A tryptophan sits in the strands that form this site on the target, a C-type lysozyme inhibitor domain-containing protein from Paracoccus. It offers a nonpolar surface together with a nearby methionine, while charged residues and loops make up much of the surroundings. The binder is a nanobody, numbered sequentially along its chain. All structures and effects on binding here are computed, reflecting a model's judgement of the interface rather than any measurement.

Target: MYLRFAAGLLALAAPACAMTPQGQTPEQVPVTYRCAGDVTVPVIFVNPPDSDTGYATAVIEGKLMVLPLAVSASGARYRSDTPAPGYQIWTKGDDAMITKGPEDADAPVAEDCTAAK

Starting nanobody: EVQLVESGGGLVQAGGSLRLSCAASGFYLHLASMGWYRQAPGKQRVVVASIDPFKDTYYPDSVKGRFTISRDNAKNTVYLQMNSLKPEDTAVYYCAKASPGNPDSPEHWGQGTQVTVSS

This is the structural model for those sequences.
Amino acid sequence: MYLRFAAGLLALAAPACAMTPQGQTPEQVPVTYRCAGDVTVPVIFVNPPDSDTGYATAVIEGKLMVLPLAVSASGARYRSDTPAPGYQIWTKGDDAMITKGPEDADAPVAEDCTAAK
Amino acid sequence: EVQLVESGGGLVQAGGSLRLSCAASGFYLHLASMGWYRQAPGKQRVVVASIDPFKDTYYPDSVKGRFTISRDNAKNTVYLQMNSLKPEDTAVYYCAKASPGNPDSPEHWGQGTQVTVSS
Repeated sequence: MYLRFAAGLLALAAPACAMTPQGQTPEQVPVTYRCAGDVTVPVIFVNPPDSDTGYATAVIEGKLMVLPLAVSASGARYRSDTPAPGYQIWTKGDDAMITKGPEDADAPVAEDCTAAK
Repeated sequence: EVQLVESGGGLVQAGGSLRLSCAASGFYLHLASMGWYRQAPGKQRVVVASIDPFKDTYYPDSVKGRFTISRDNAKNTVYLQMNSLKPEDTAVYYCAKASPGNPDSPEHWGQGTQVTVSS
């Protein structure tokens, strides 16, 4: 979110494309997943107000990342190609799975994940 | 490379049963949405069963209660159990892998296996 301000000649130098901060804090929904092999993955789902999109933020394989909501046939799928090799959290109800690599040929990172009570 | 190979088709009498197999390679089967489709002569290819990575299944009303999709992740194989077969089930049956980003248009198909149900 970018601020643009104008004051005399400073207003004439304002950037052509600036965004102001919204006045509302995005909803943040923390969920801790417990997965096969006693793996625990804390996730925060971030839902900006008045938006069709959302994000998942987590540490996966030692890397802190933000995964934008992506098109999904069922449940919610959060995916980014950055950081390499690309990561995905796919959720449905209380269940989740975490994968890495190319979208069409991904590999497991954490399986049989369930939201902790 | 994604490869899908169907087998188990054949000729069966009405009321009989048949199990189709789809051997998959090049991807982790349990992470994919998989489906069985059929194409009768002169008709469009239509879905008859699907299963997603969360084990949720879908069947159209025409086969619900008679067809069951399942998978064996150790063998990387998807099955279609077809019971109480009818002559109108006669078709070429295809195994398909759906892309997560394009779920309505599977991008990988097997060669198909013929199922013929005689009256």

In the starting model, CDR1 of the binder lays Y28 and L31 against target A107 and P108. CDR2 sets P53 and F54 on target W90 and M97, while D52 and D56 pair with target K92. CDR3 reaches target A73, R77, E103 and D104. Each candidate is built on and compared with the template, meaning the best design so far.

## Candidate 1: Y28V, H30F, P53V

With Y28V, H30F and P53V, the nanobody is predicted to bind far worse. In the template, binder Y28 lies against target A107 and P108, binder H30 hydrogen-bonds to target E111, and binder P53 rests on target W90 and M97. The candidate cannot be placed reliably. Losing a polar partner for the glutamate or the rigidity of proline could matter, but the causes cannot be separated. The template stays.

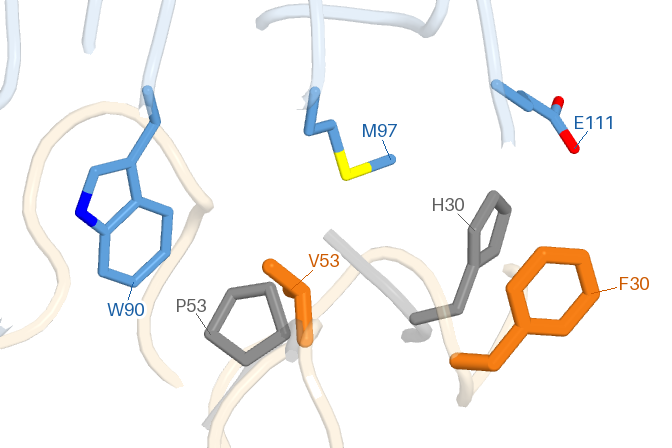
Binder P53V and H30F beside target W90, M97 and E111, with old side chains gray, new ones orange and target residues blue. Dashes in these pictures mark polar contacts in a single prediction; some don't hold up in repeat predictions, and the text doesn't count them.

## Candidate 2: L29V, G101D

L29V and G101D leave predicted affinity about the same, and neither is kept. Position 29 in CDR1 has no lasting contact with either side chain. In CDR3, G101 only grazes target V71, R77 and E103, whereas the aspartate settles against V71, to no evident benefit in this pairing.

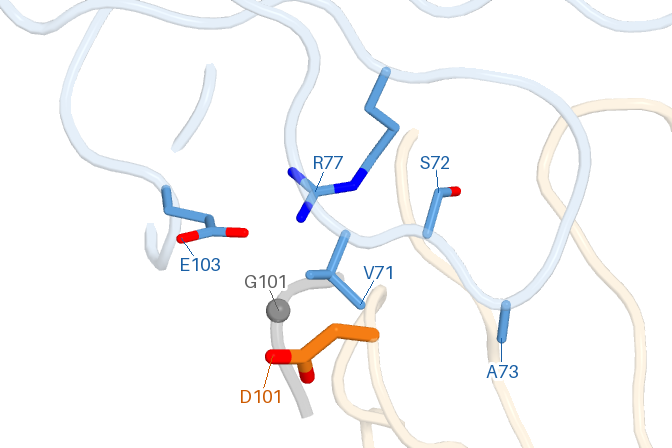
Binder G101D near target V71, R77 and E103.

## Candidate 3: L31K, K97R, G101A

The predicted effect of L31K, K97R and G101A is strongly negative, so the template is unchanged. Beforehand, binder L31 sits on target T99, A107 and P108, binder K97 makes a salt bridge and a backbone hydrogen bond to target D104, and binder G101 is marginal. Afterwards no dependable complex emerges. Putting a charge on a largely nonpolar patch is a plausible cause, though the CDR3 mutations may contribute.

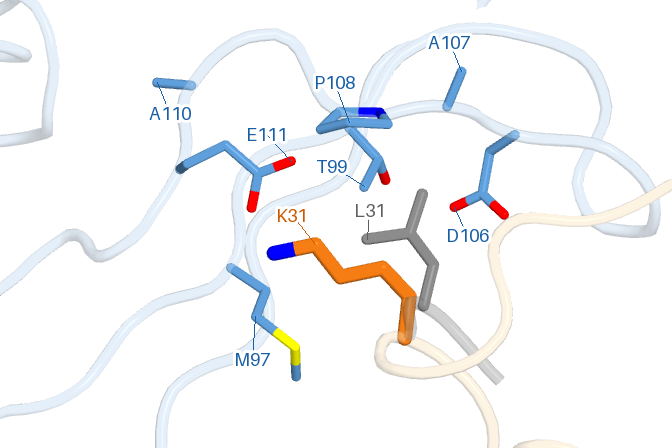
Binder L31K among target M97, T99, D106, A107 and P108.

## Candidate 4: L31V, G101D

L31V with G101D comes out level in the prediction and is not carried forward. The shorter valine keeps target T99 and P108 and trades A107 for M97, while binder D101 only brushes target V71 and R77. Elsewhere, binder F54 loses target M97, and binder H108 loses its hydrogen bond to target D104. These gains and losses may roughly cancel.

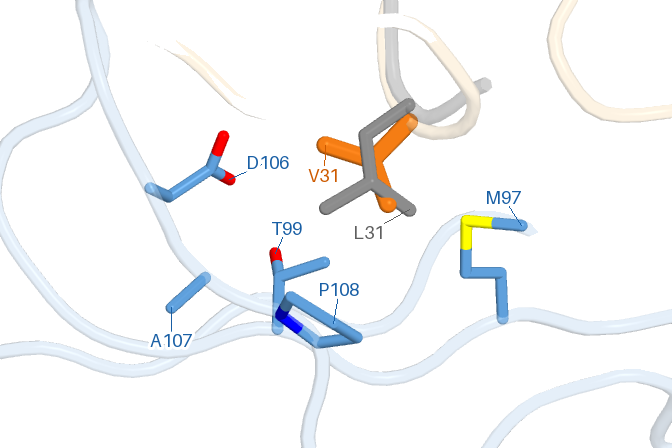
Binder L31V with target M97, T99, A107 and P108.

## Candidate 5: L31I, K55G, P103A

With L31I, K55G and P103A, predicted affinity increases. Isoleucine retains the leucine's contacts with target T99, A107 and P108 and adds M97 and D106. Binder position 55 has no stable contact before or after, and binder A103 loosens the proline's contact with target A73. Binder D52 also fits more closely against target S74. The branching of isoleucine seems to suit this patch, although its effect is not isolated. All three mutations enter the template.

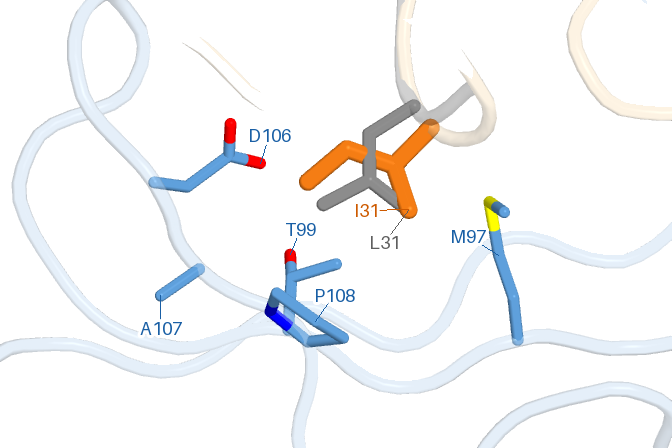
Binder L31I with target M97, T99, D106, A107 and P108.

## Candidate 6: F54W, A103W

A nanobody carrying F54W and A103W is predicted to bind about as well as the template, which stays. The larger ring at 54 covers target W90, T91, K92, D95 and A96 as before and also reaches M97. Binder W103 gives up a faint contact with target A73. Binder D56 gains a hydrogen bond to target S74, but binder D52 loses its packing there and its salt bridge to target K92, and binder H30 loosens against target E111. The extra coverage may be offset by these losses.

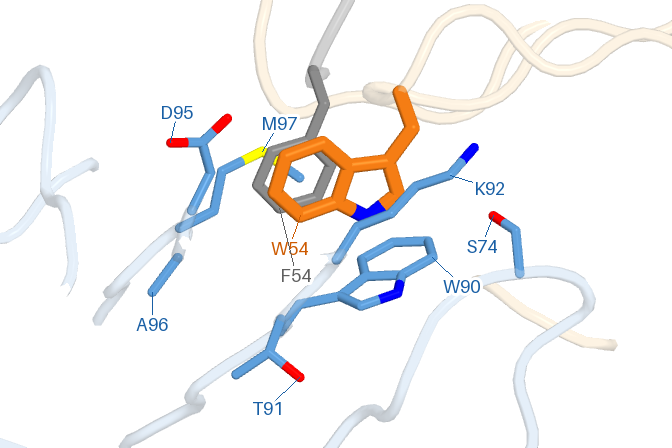
Binder F54W with target S74, W90, K92 and M97.

## Candidate 7: H30S, I31V

The predicted effect of H30S and I31V is neutral, and the pair is set aside. Serine preserves the hydrogen bond to target E111 without the histidine's packing. Valine lets go of target A107 but holds the rest of that patch, and binder D52 eases away from target S74. CDR1 appears to tolerate smaller side chains here when one stays polar and the other nonpolar.

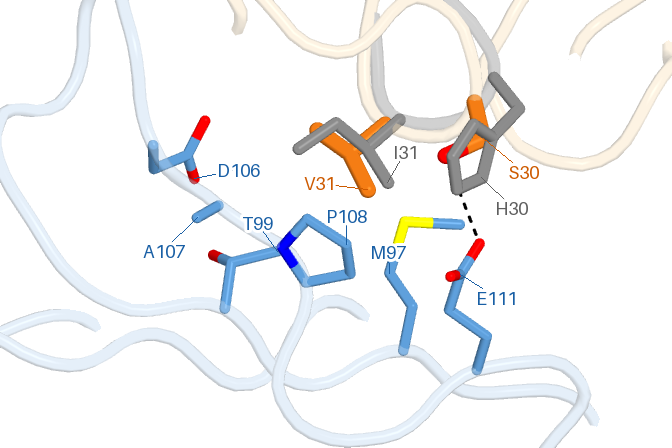
Binder I31V and H30S near target M97, T99, P108 and E111.

## Candidate 8: Y28W, D52Q, F54E

Y28W, D52Q and F54E put this candidate far behind in the prediction, and none is retained. It has no trustworthy bound arrangement, so only the old contacts offer clues. Glutamate replaces the ring that lies on target W90 and its neighbours, and glutamine removes a charge that pairs with target K92. Either could be costly, as could extra bulk at binder position 28 beside target A107 and P108.

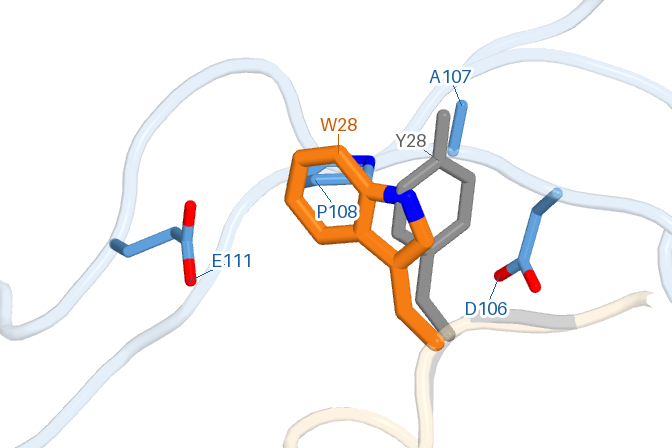
Binder Y28W, laid onto the earlier design's pose, near target D106, A107, P108 and E111.

## Candidate 9: H30S, G101D

H30S with G101D comes out ahead in the prediction, and both join the template. Binder S30 keeps the hydrogen bond to target E111 while shedding the histidine's packing. Binder D101 leans on target V71, where glycine only skimmed the surface, and binder D52 loses its packing against target S74. Each mutation has already appeared in neutral combinations, so the gain seems to depend on context, and the contacts do not fully explain it.

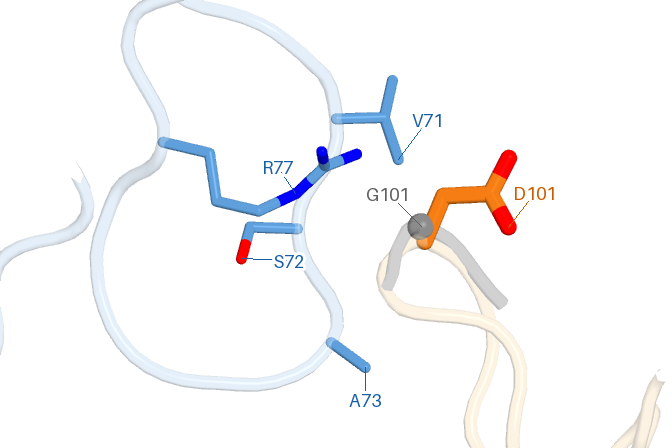
Binder G101D beside target V71, S72, A73 and R77.

## Candidate 10: Y58N, D104N

After the binder mutations Y58N and D104N, predicted affinity holds steady. Neither position, in CDR2 and CDR3 respectively, engages the target consistently before or after, which fits the outcome. Binder D52 regains its close fit to target S74. The template stays.

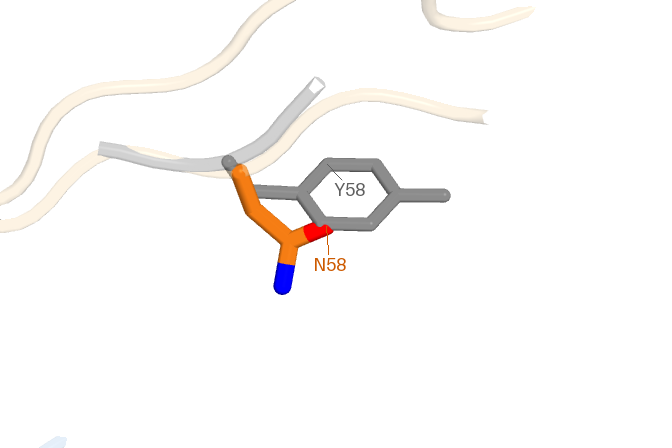
Binder Y58N, with no target residue near enough to draw.

## Candidate 11: S99T, D101L

With S99T and D101L, predicted affinity decreases, and both are dropped. Threonine loses the serine's light touch on target A73. Leucine only grazes target V71, A73, R77 and E103, whereas aspartate rests against V71, and neighbouring binder P100 loses target E103. The bulkier pair may unsettle this stretch of CDR3.

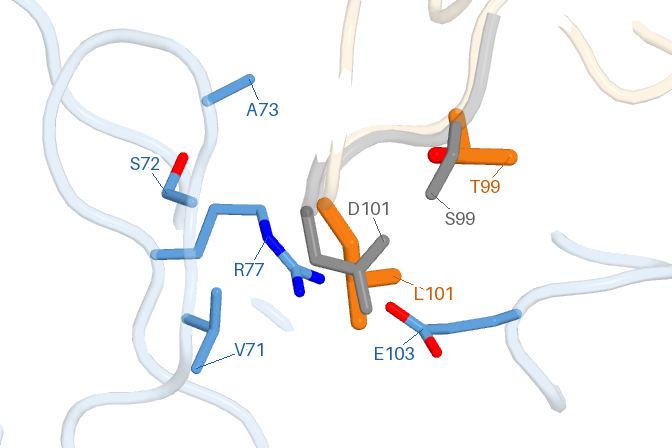
Binder D101L and S99T near target V71, A73, R77 and E103.

## Candidate 12: Y28T, S33G, A98L

Y28T, S33G and A98L make no appreciable difference to predicted binding and are not adopted. Threonine keeps target P108 but no longer reaches A107. Glycine removes a faint contact with target W90, and binder position 98 remains uninvolved. Meanwhile binder D101 forms a salt bridge with target R77 and binder D52 closes on target S74, which may compensate.

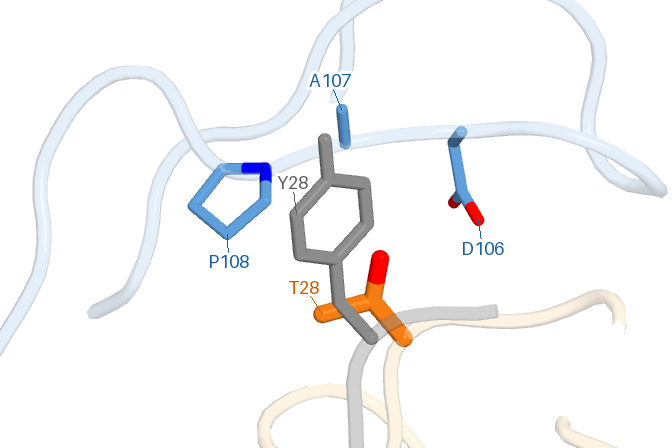
Binder Y28T beside target D106, A107 and P108.

## Candidate 13: A32S, N102D

The combination of A32S and N102D roughly ties with the template in the prediction and does not replace it. Binder position 32 has no persistent partner, and position 102 just brushes target A73 as either amide or acid. Binder D52 again nestles against target S74, a contact that comes and goes without tracking the outcomes.

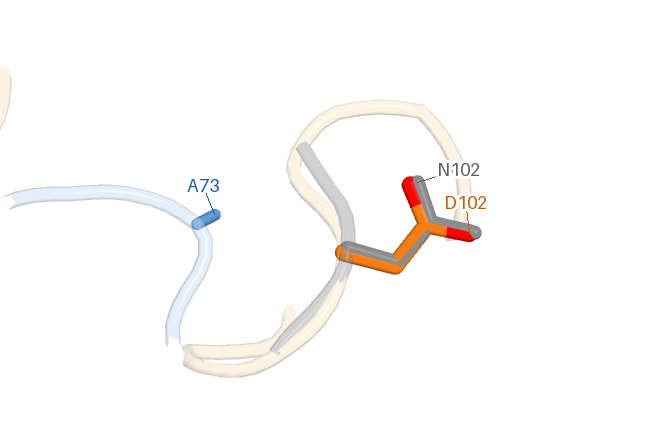
Binder N102D next to target A73.

## Candidate 14: P100S, D101E, A103L

The candidate with P100S, D101E and A103L is predicted to bind worse, so the template stands. Serine keeps the proline's backbone hydrogen bond to target A73 and its contact with R77, but loses W90 and E103. Binder E101 still meets target V71, yet brings its negative charge close to target E103. Lost packing and repulsion probably outweigh the contact that binder L103 gains with target A73.

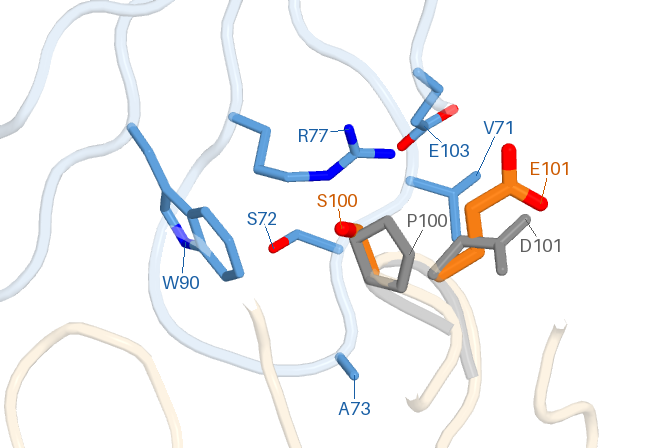
Binder P100S and D101E with target V71, A73, R77, W90 and E103.

## Candidate 15: I31R, D56G, P100L

With I31R, D56G and P100L, predicted affinity decreases sharply, and none is kept. The model finds no convincing way to seat this nanobody. Arginine replaces the isoleucine lying on target M97, T99 and P108, echoing the lysine of candidate 3. Glycine removes a salt bridge to target K92, and leucine replaces the proline resting on target R77, W90 and E103. With all three loops altered, no single mutation can be blamed.

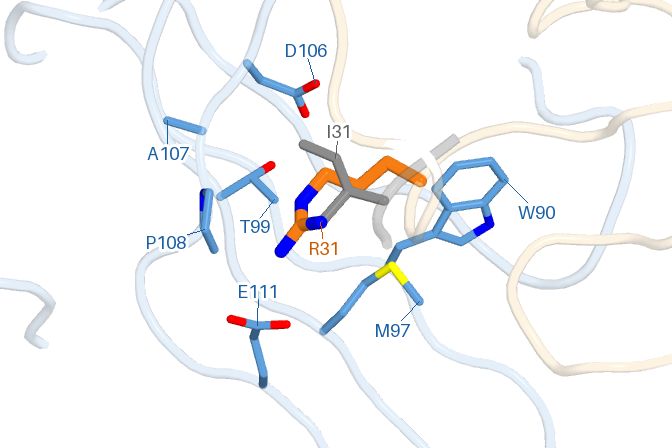
Binder I31R among target M97, T99, D106, P108 and E111.

## Candidate 16: Y28L, P53Y, F54W

For Y28L, P53Y and F54W, the predicted effect is large and negative, and the template remains. The complex is too uncertain to show what becomes of binder position 28 on target A107 and P108, or of 53 and 54 on target W90 and M97. Since candidate 6 tolerates F54W and candidate 12 a smaller residue at 28, suspicion falls on P53Y or on crowding between two large adjacent rings.

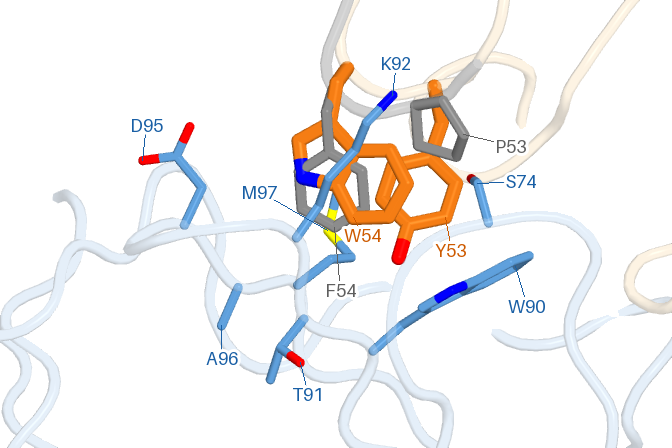
Binder F54W and P53Y with target W90, K92, D95 and M97.

## The final design

The best design overall is candidate 9: EVQLVESGGGLVQAGGSLRLSCAASGFYLSIASMGWYRQAPGKQRVVVASIDPFGDTYYPDSVKGRFTISRDNAKNTVYLQMNSLKPEDTAVYYCAKASPDNADSPEHWGQGTQVTVSS

It carries H30S, L31I, K55G, G101D and P103A. It is predicted to bind better than the starting nanobody, and its interface is modelled with confidence.

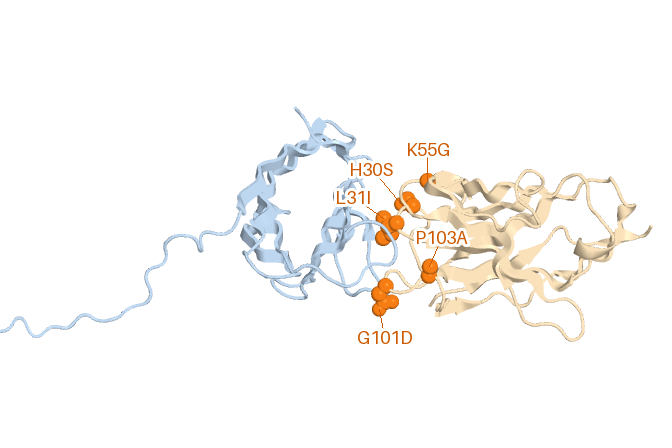
The whole final complex, with the target pale blue, the binder pale orange and the side chains that differ from the start as orange spheres.

## What this target wants

The predictions favor a nonpolar core built from all three binder loops. P53 and an aromatic residue at 54, phenylalanine or tryptophan, cover target W90 and M97. Binder P100 meets target R77, W90 and E103 while its backbone bonds to target A73. An aliphatic residue at binder position 31 fills the patch around target T99 and P108, with isoleucine making the broadest contact.

Around that core, the favored design uses polar partners. Binder position 30, as serine or histidine, hydrogen-bonds to target E111. Binder D52 and D56 pair with target K92, and D52 also bonds to target S74. Binder D101 sits against target V71, though its benefit appears only in combination. Binder Y28 covers target A107 and P108, but threonine seems acceptable there.

The predictions argue against a positive charge at binder position 31, an acid at 54, replacing the proline at 53 or 100, removing either CDR2 aspartate, and leucine or glutamate at 101. Each of these cautions is an inference from mutations made in groups.